# An antibody Fv against an Mrr domain protein

The target was a type IV restriction endonuclease Mrr domain-containing protein from Rhodocyclaceae, possibly a single domain of it.

Target: MLQDVERVWVVQCKSTGHFLSAELHMVRSLRLAGRAPDLECAIETGRIHFDQDFEVFSFFEPPDRVESVSHAKHF

Starting antibody Fv: VH: QVQLVQSGAEVKKPGSSVKVSCKASGYTFTTGSINWVRQAPGQGLEWMGWIRIYYGKTYYNPKFKGRVTITADKSTSTAYMELSSLRSEDTAVYYCARYYSLSAGYYWGQGTTVTVSS VL: DIVMTQSPDSLAVSLGERATINCRSSQSLLNRYGFYFLEWYQQKPGQPPKLLIYKVSNRASGVPDRFSGSGSGTDFTLTISSLQAEDVAVYYCFHTSSKTYTFGGGTKVEIK

Structure prediction before any mutation:
Amino acid sequence: MLQDVERVWVVQCKSTGHFLSAELHMVRSLRLAGRAPDLECAIETGRIHFDQDFEVFSFFEPPDRVESVSHAKHF
Amino acid sequence: QVQLVQSGAEVKKPGSSVKVSCKASGYTFTTGSINWVRQAPGQGLEWMGWIRIYYGKTYYNPKFKGRVTITADKSTSTAYMELSSLRSEDTAVYYCARYYSLSAGYYWGQGTTVTVSS
Amino acid sequence: DIVMTQSPDSLAVSLGERATINCRSSQSLLNRYGFYFLEWYQQKPGQPPKLLIYKVSNRASGVPDRFSGSGSGTDFTLTISSLQAEDVAVYYCFHTSSKTYTFGGGTKVEIK
């Protein structure tokens, strides 16, 4: 049975491989990475915090309302 | 409210070094970068390099062949650019800049004039 | 290394007339996300540069409608549809598409 999923975007520092959390901390785990709702938000966040030393990518995950799934915070 | 205040003008002899400071206020200094850009009299803008403050990671324009060193002091919210082995061609106004947003671009310091003459 | 070439080096335009500035990169500026980190800056004497256009065609905050940008690949254009006296300045294209950020050589715009 398929659940609803949403596309989320994360920001990763290219040179270190660390992610930016919603609290603006550098974290090693994708699970803790801040989620952005779209490409533009992710790009602006990356530019502000890393200049051009970042990449963004997306994946699908269940929405926050799914009680059985723990999610990282959104930006 | 974001403000970048640079150190004062300098007159230097060829072969010496100059270190320009850029003190930041009005934002969380450690969560971004400082870029350095220069402009010789009557010439265009030239990007020199940047530092990402949190990790101290730097990137440099290879034109300068290691003559530029960019550093930061988190405790004073101040970035520095040191240019060594100065030549007369290094006479320019030196700017620091911090990226703010896509639609607003950079906040710029007021510029620091460095004159290299015998 | 990406070289940015602007033309013309200088341009004299009558008040109210159109000014067109071109910028060419030595290689495509298209990024993996399908857009361009290509910007246009205005600089007046004794001042730092001011952002006019970002991502090729988006006007920065507070920039008048007479400024517009276009282009793709390696060819980009800044247009001032009706030149005003306060538009006398030097204009630069700028990219952040690689490890080295590069300004174009600049275009000086004057009143004819």

The site centred on the target's helical residues from L39 to F50 and the following loop, D51 to D53. On one flank lay strand residues E55 and V56, and on the other T16, H18 and M26. The starting heavy chain reached the centre and the M26 flank, while the light chain covered L39, I43, Q52 and the V56 flank.

Numbering runs sequentially along each chain. Antibody residues are labelled heavy or light, and unlabelled residues belong to the target. All structures, and all verdicts on whether binding rose, fell or held, came from computation, not measurement.

## The flanks of the site

The first design combined heavy K57P with light K55Y, and predicted binding was essentially unchanged. Heavy position 57, in CDR-H2, only grazed S15 and D53 as either lysine or proline. Light K55, in CDR-L2, gave up a salt bridge to E40 for a tyrosine that brushed I43. A new salt bridge between light E39 and R47 may have compensated. The starting antibody remained the current lead.

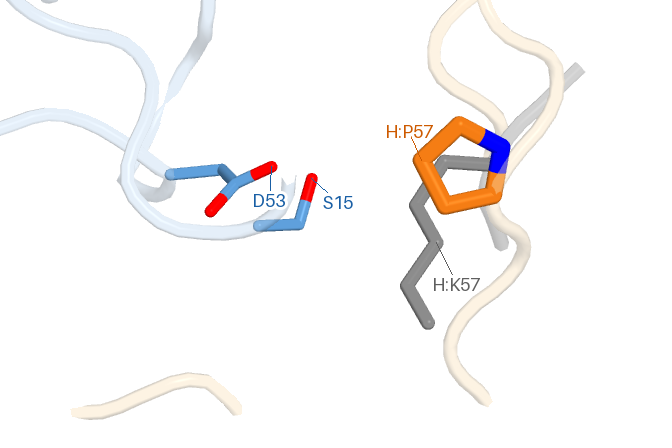
Heavy K57P beside target S15 and D53, with the old side chain in gray, the new one in orange and target residues in blue. Here and below, any dashes link polar atoms that lie close in one sampled model; the text follows the consensus of the predictions, so the two can differ.

With heavy Y55R and light F37Y, predicted affinity fell. Heavy Y55 had rested against T16 and M26 and hydrogen-bonded to H18, while light F37, in CDR-L1, had lain against I43, R47 and Q52. The variant could not be placed reliably, so its contacts were unknown. Either the loss of a ring on the flank or an added hydroxyl near the centre could have been responsible.

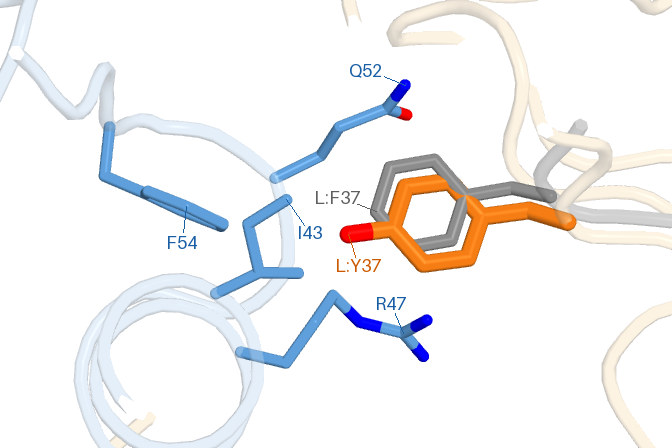
Light F37Y with target I43, R47, Q52 and F54.

Heavy R98L and light Y33V together brought a large predicted loss. Heavy R98, in CDR-H3, had hardly reached I48, but light Y33 had covered L39, I43 and V56 and hydrogen-bonded to the V56 backbone. Valine is shorter and has no hydroxyl, which offered a plausible explanation, although no dependable structure emerged and the heavy mutation may have disturbed its own loop.

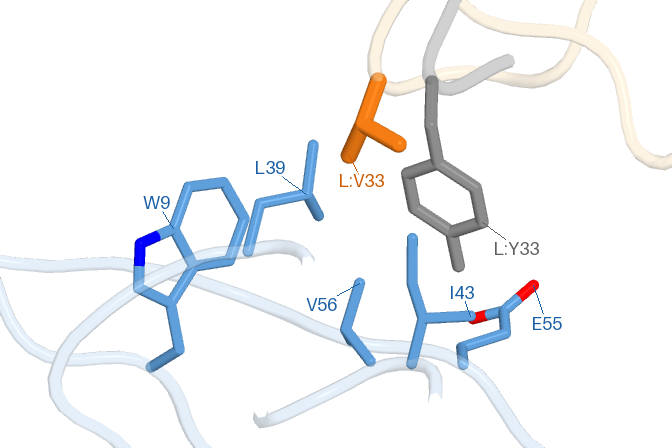
Light Y33V with target W9, L39, I43, E55 and V56.

The next design carried heavy T31W, Y54I, S101W and Y106F, and came out far behind in the prediction. Heavy T31 had made a backbone hydrogen bond with H49, heavy Y54 had leaned on M26, and heavy S101 had just reached E44. Phenylalanine could not reproduce the hydrogen bond from heavy Y106 to R47, and the tryptophans may have crowded the helical surface. With the binding mode unresolved, these remained guesses.

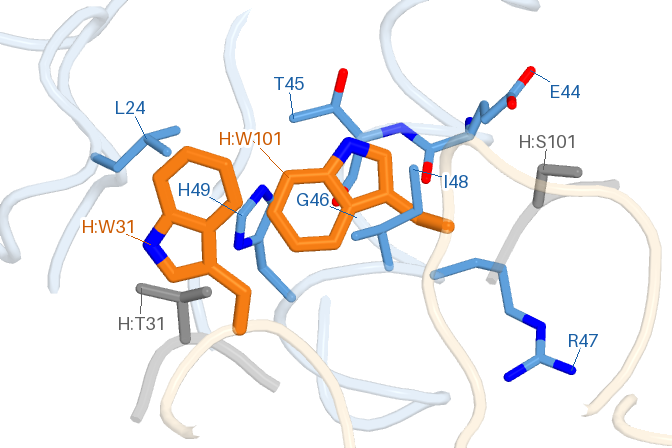
Heavy T31W and S101W laid onto the earlier design's pose, near target L24, E44, R47, I48 and H49.

Predicted binding was also sharply reduced by heavy Y54R, Y59F and Y100D with light Y33R. Heavy Y59 and Y100 had been marginal neighbours of D53 and I48. The arginines replaced rings that had faced hydrophobic residues: M26 for heavy Y54, and L39, I43 and V56 for light Y33. Charge probably suited those patches poorly, though no trustworthy model of the complex was obtained.

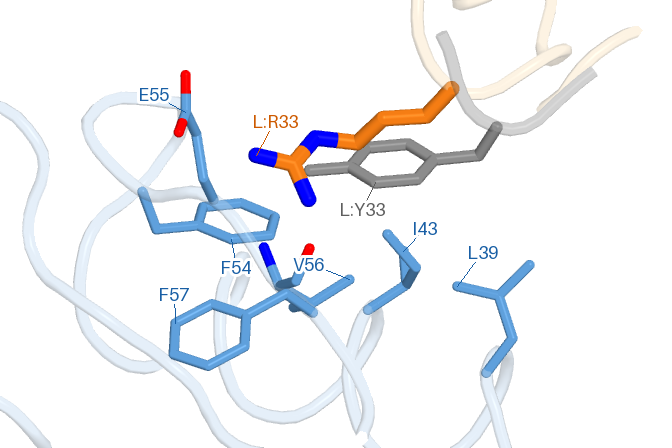
Light Y33R laid onto the earlier design's pose, near target L39, I43, F54, E55 and V56.

## Around R47 and the D51–D53 loop

Pairing heavy Y99R with light Y101H gave a predicted loss. Heavy Y99, in CDR-H3, had lain across R47 and I48. Light Y101, in CDR-L3, had pressed against D51 and Q52, hydrogen-bonding to D51 and the Q52 backbone. The new arrangement was uncertain, but arginine would bring positive charge toward R47, and histidine might be too short to replace those bonds.

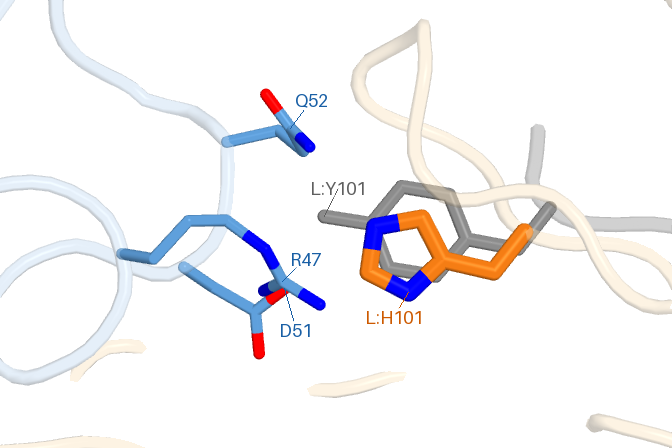
Light Y101H laid onto the earlier design's pose, with target R47, D51 and Q52.

Heavy R52N with light R32Y improved predicted binding. Heavy R52, in CDR-H2, had contacted F50 and formed a salt bridge with D53, whereas asparagine only skimmed H49 and F50. Light position 32 lost its salt bridge to E55 and kept no steady contact. Meanwhile heavy W50 settled against F50 and heavy Y59 against D53, although heavy T31 lost its bond to H49. Removing the long heavy-chain arginine may have let neighbouring rings move in, but the contacts did not fully explain the gain. This design became the current lead.

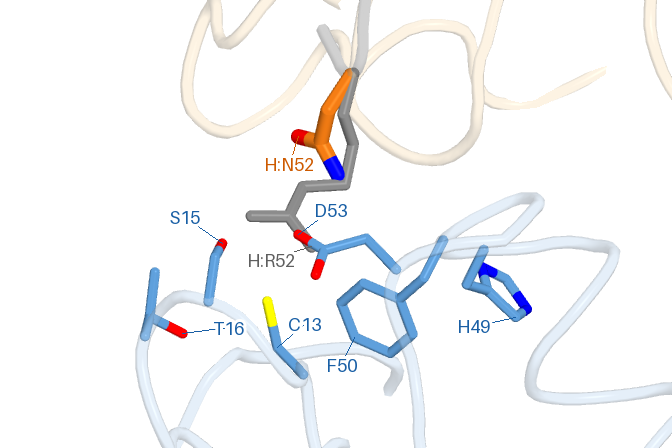
Heavy R52N with target S15, T16, H49, F50 and D53.

On that background, heavy S33R and Y99D made predicted affinity fall steeply. Heavy S33, in CDR-H1, had sat close against D51 and hydrogen-bonded to it, and heavy Y99 had covered R47 and I48. Both replacements offered a charge opposite to a target neighbour, yet no convincing complex resulted. Arginine may have been too large for the serine's place, and aspartate lacked the ring's broad surface.

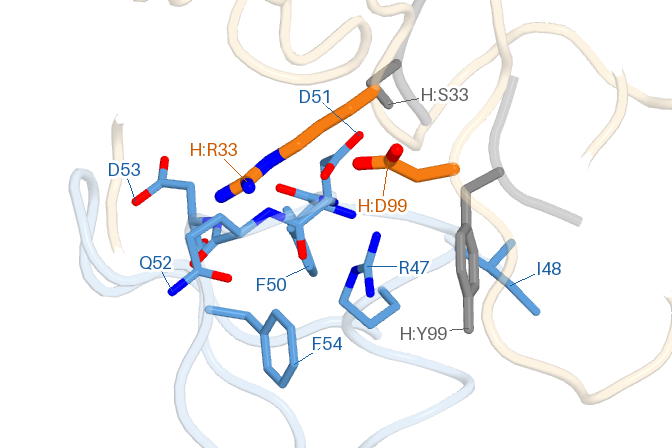
Heavy S33R and Y99D laid onto the earlier design's pose, near target R47, I48, F50, D51 and Q52.

A large predicted loss followed heavy Y99R with heavy L102G. The arginine still touched R47, placing like charges together, and no longer covered I48. Heavy L102 had rested on E40 and E44, while glycine made only faint contact with E44 and I48. Heavy W50 and Y59 also lost their hold on F50 and D53. Repulsion and lost packing could both have contributed.

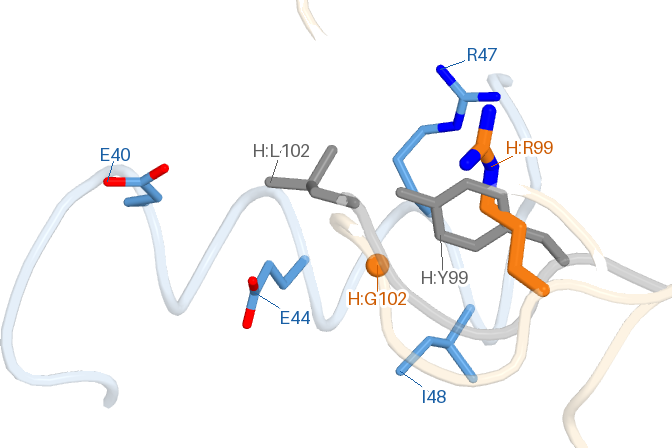
Heavy Y99R and L102G with target E40, E44, R47 and I48.

Heavy Y106F plus light Y101R finished far behind the current lead in the prediction. These mutations removed the tyrosine hydroxyls that had bonded to R47 from the heavy side and to the D51–Q52 loop from the light side. Arginine might in principle have paired with D51, but the modelled placement was too uncertain to show any such replacement.

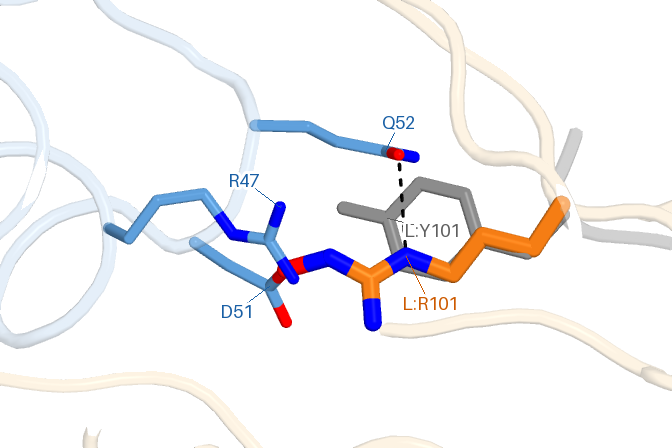
Light Y101R with target R47, D51 and Q52.

Heavy N52L and Y99W left predicted binding about where it was. Leucine made firmer contact with F50 than asparagine had, and tryptophan covered R47 and I48 as tyrosine had, while light F37 slipped away from R47. Heavy position 99 apparently tolerated another aromatic ring. Neither mutation was kept from this design.

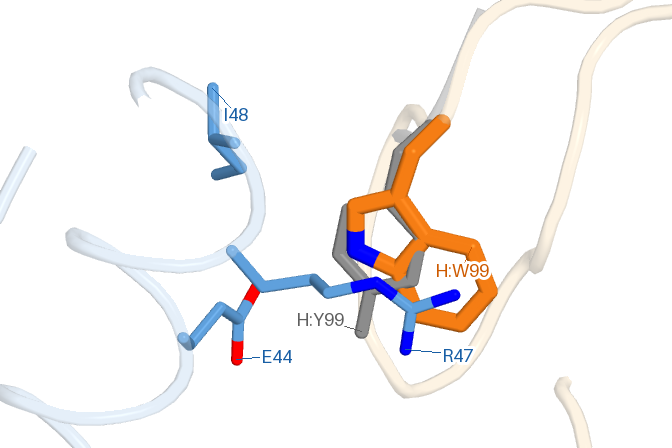
Heavy Y99W with target E44, R47 and I48.

When heavy Y99W was instead combined with light Y101I, predicted binding was greatly reduced. Tryptophan again covered R47 and I48. Isoleucine kept contact with Q52 but lost D51 and the tyrosine's hydrogen bonds. Light T96 also lost its backbone bond with Q52, although heavy Y106 gained a bond to D51. Since the tryptophan had been tolerated in the previous pairing, the loss of light Y101 was the likelier cause.

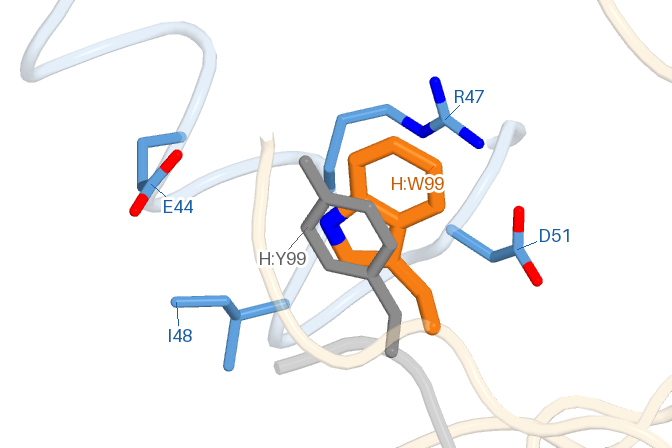
Heavy Y99W with target E44, R47, I48 and D51.

## The M26 and V56 patches

Heavy Y54F, Y59F and Y99R, together with light Y33W, produced a large predicted loss. Heavy F54 still met M26, and heavy F59 stayed against D53 without the tyrosine's hydrogen bond. Heavy R99 retained only a glancing contact with I48, and heavy Y106 lost its bond to R47. Light W33 extended its contacts to F54 but gave up the bond to the V56 backbone. Blame could not be assigned to one mutation.

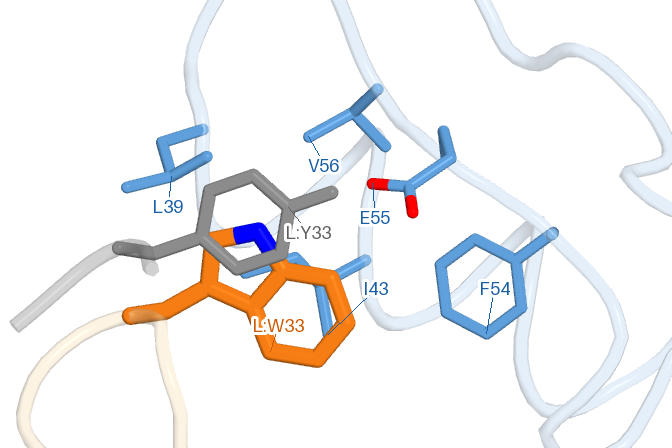
Light Y33W with target L39, I43, F54, E55 and V56.

With only heavy Y54F and light Y33W, predicted affinity still fell far below the current lead's. The phenylalanine preserved contact with M26. The tryptophan spread over L39, I43, F54, E55 and V56, again without the backbone hydrogen bond. That bond may have mattered more than extra surface, which would fit the valine and arginine results at this position, though the heavy mutation could not be excluded.

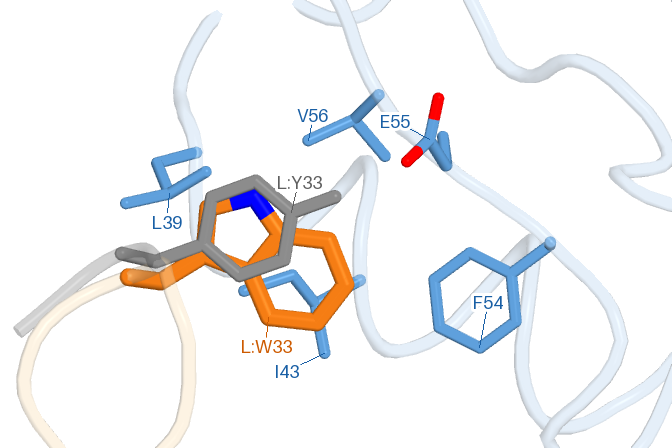
Light Y33W against target L39, I43, F54, E55 and V56.

## Either side of F50 and Q52

Heavy N52L with light F37W came out ahead in the prediction. Leucine lay against F50 and D53, where asparagine had made little contact. Tryptophan kept the phenylalanine's contacts with I43 and R47, and also reached and hydrogen-bonded to Q52. Heavy W50 lost contact with F50, and light Y101 its bond to the Q52 backbone. The leucine had brought no gain in its earlier pairing, so the larger light-chain ring was the likelier contributor. Both mutations entered the current lead.

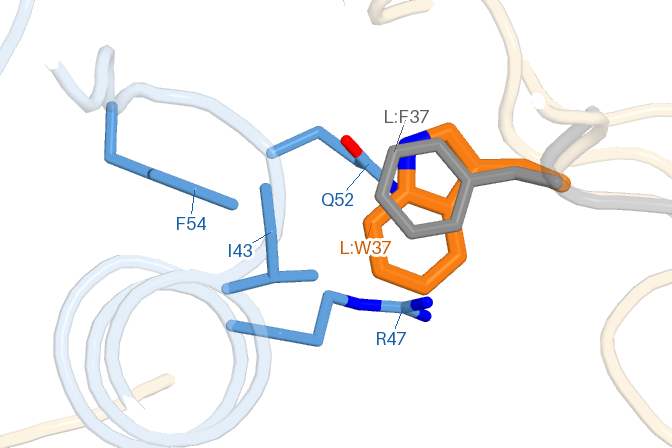
Light F37W with target I43, R47, Q52 and F54.

A predicted gain came from heavy G32A and W50Y with light Y32R and T100Y. Light R32 restored the original salt bridge to E55, and heavy Y50 rested on D51 as tryptophan had. Heavy position 32 lost its backbone bond to H49, but neighbouring heavy T31 regained one. Light position 100 had no steady target contact before or after. Heavy Y55 and L102 picked up M26 and E40, while light Y33 lost I43. The individual contributions could not be separated, and the whole set passed into the current lead.

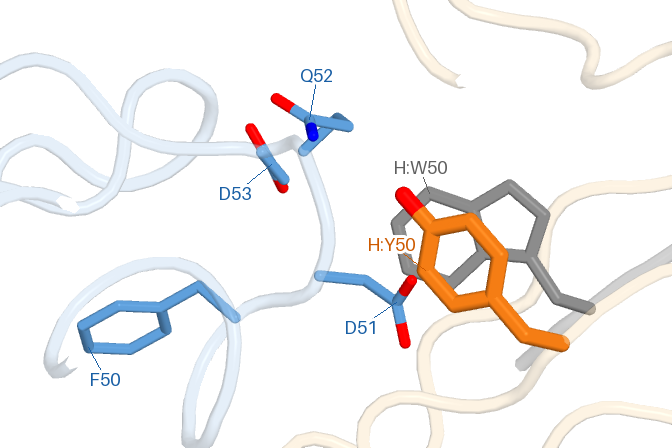
Heavy W50Y with target F50, D51, Q52 and D53.

Heavy Y99R with light W37F reduced predicted binding. Arginine traded the ring's contacts with R47 and I48 for a like-charge approach to R47, and phenylalanine kept I43 and R47 but lost Q52. R47 also lost its hydrogen bond to heavy Y106 and its salt bridge to light E39. New contacts from heavy L102 and light T96 apparently did not compensate, and the current lead stood.

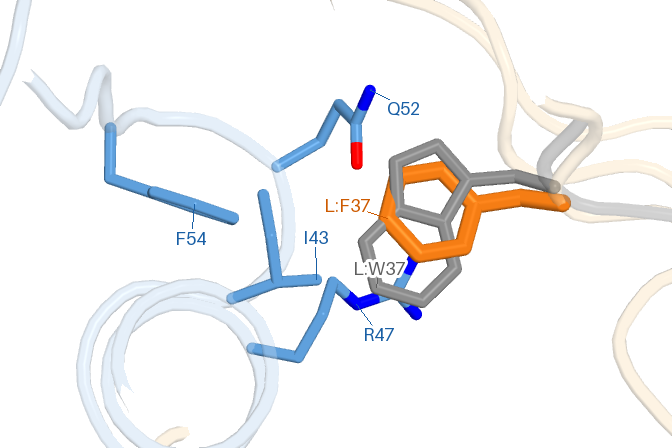
Light W37F with target I43, R47, Q52 and F54.

## What the target wants

The best design differed from the start by heavy G32A, W50Y and R52L and light F37W and T100Y. Its predicted binding was greatly improved, and its interface was modelled with confidence.

Final antibody Fv: VH: QVQLVQSGAEVKKPGSSVKVSCKASGYTFTTASINWVRQAPGQGLEWMGYILIYYGKTYYNPKFKGRVTITADKSTSTAYMELSSLRSEDTAVYYCARYYSLSAGYYWGQGTTVTVSS VL: DIVMTQSPDSLAVSLGERATINCRSSQSLLNRYGFYWLEWYQQKPGQPPKLLIYKVSNRASGVPDRFSGSGSGTDFTLTISSLQAEDVAVYYCFHTSSKYYTFGGGTKVEIK

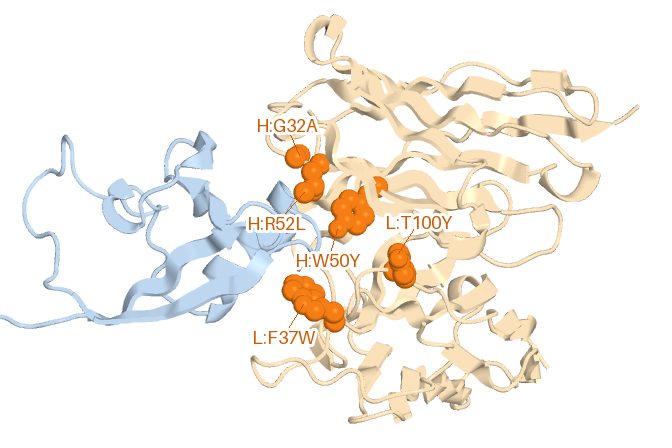
The whole final complex, with the target in pale blue, the binder in pale orange and side chains that differ from the start as orange spheres.

The predictions favored enclosing the target's R47 and D51–D53 loop with aromatic rings and hydrogen-bonding groups. Around D51 and Q52, that meant the small polar heavy S33 and N35, together with light T96 and a tyrosine at light 101. Around R47, it meant tyrosine or tryptophan at heavy 99, the hydroxyl of heavy Y106, the negative charge of light E39, and a tryptophan at light 37 spanning I43 to Q52.

Farther out, the favored design held leucines at heavy 52 and 102, against F50 and the E40–E44 surface. It kept tyrosines at heavy 54 and 55 over M26, at heavy 59 beside D53, and at light 33 for the V56 backbone. Light R32 and K55 paired with E55 and E40, though each of these salt bridges could be lost in some combination without a predicted penalty.

The predictions argued against charge at heavy 99, bulk at heavy 33, and replacing the hydrogen-bonding tyrosines at light 33 and 101 or heavy 106. Because mutations were always tested in groups, the better-supported warnings were those that recurred with different partners: heavy 99, light 33 and light 101.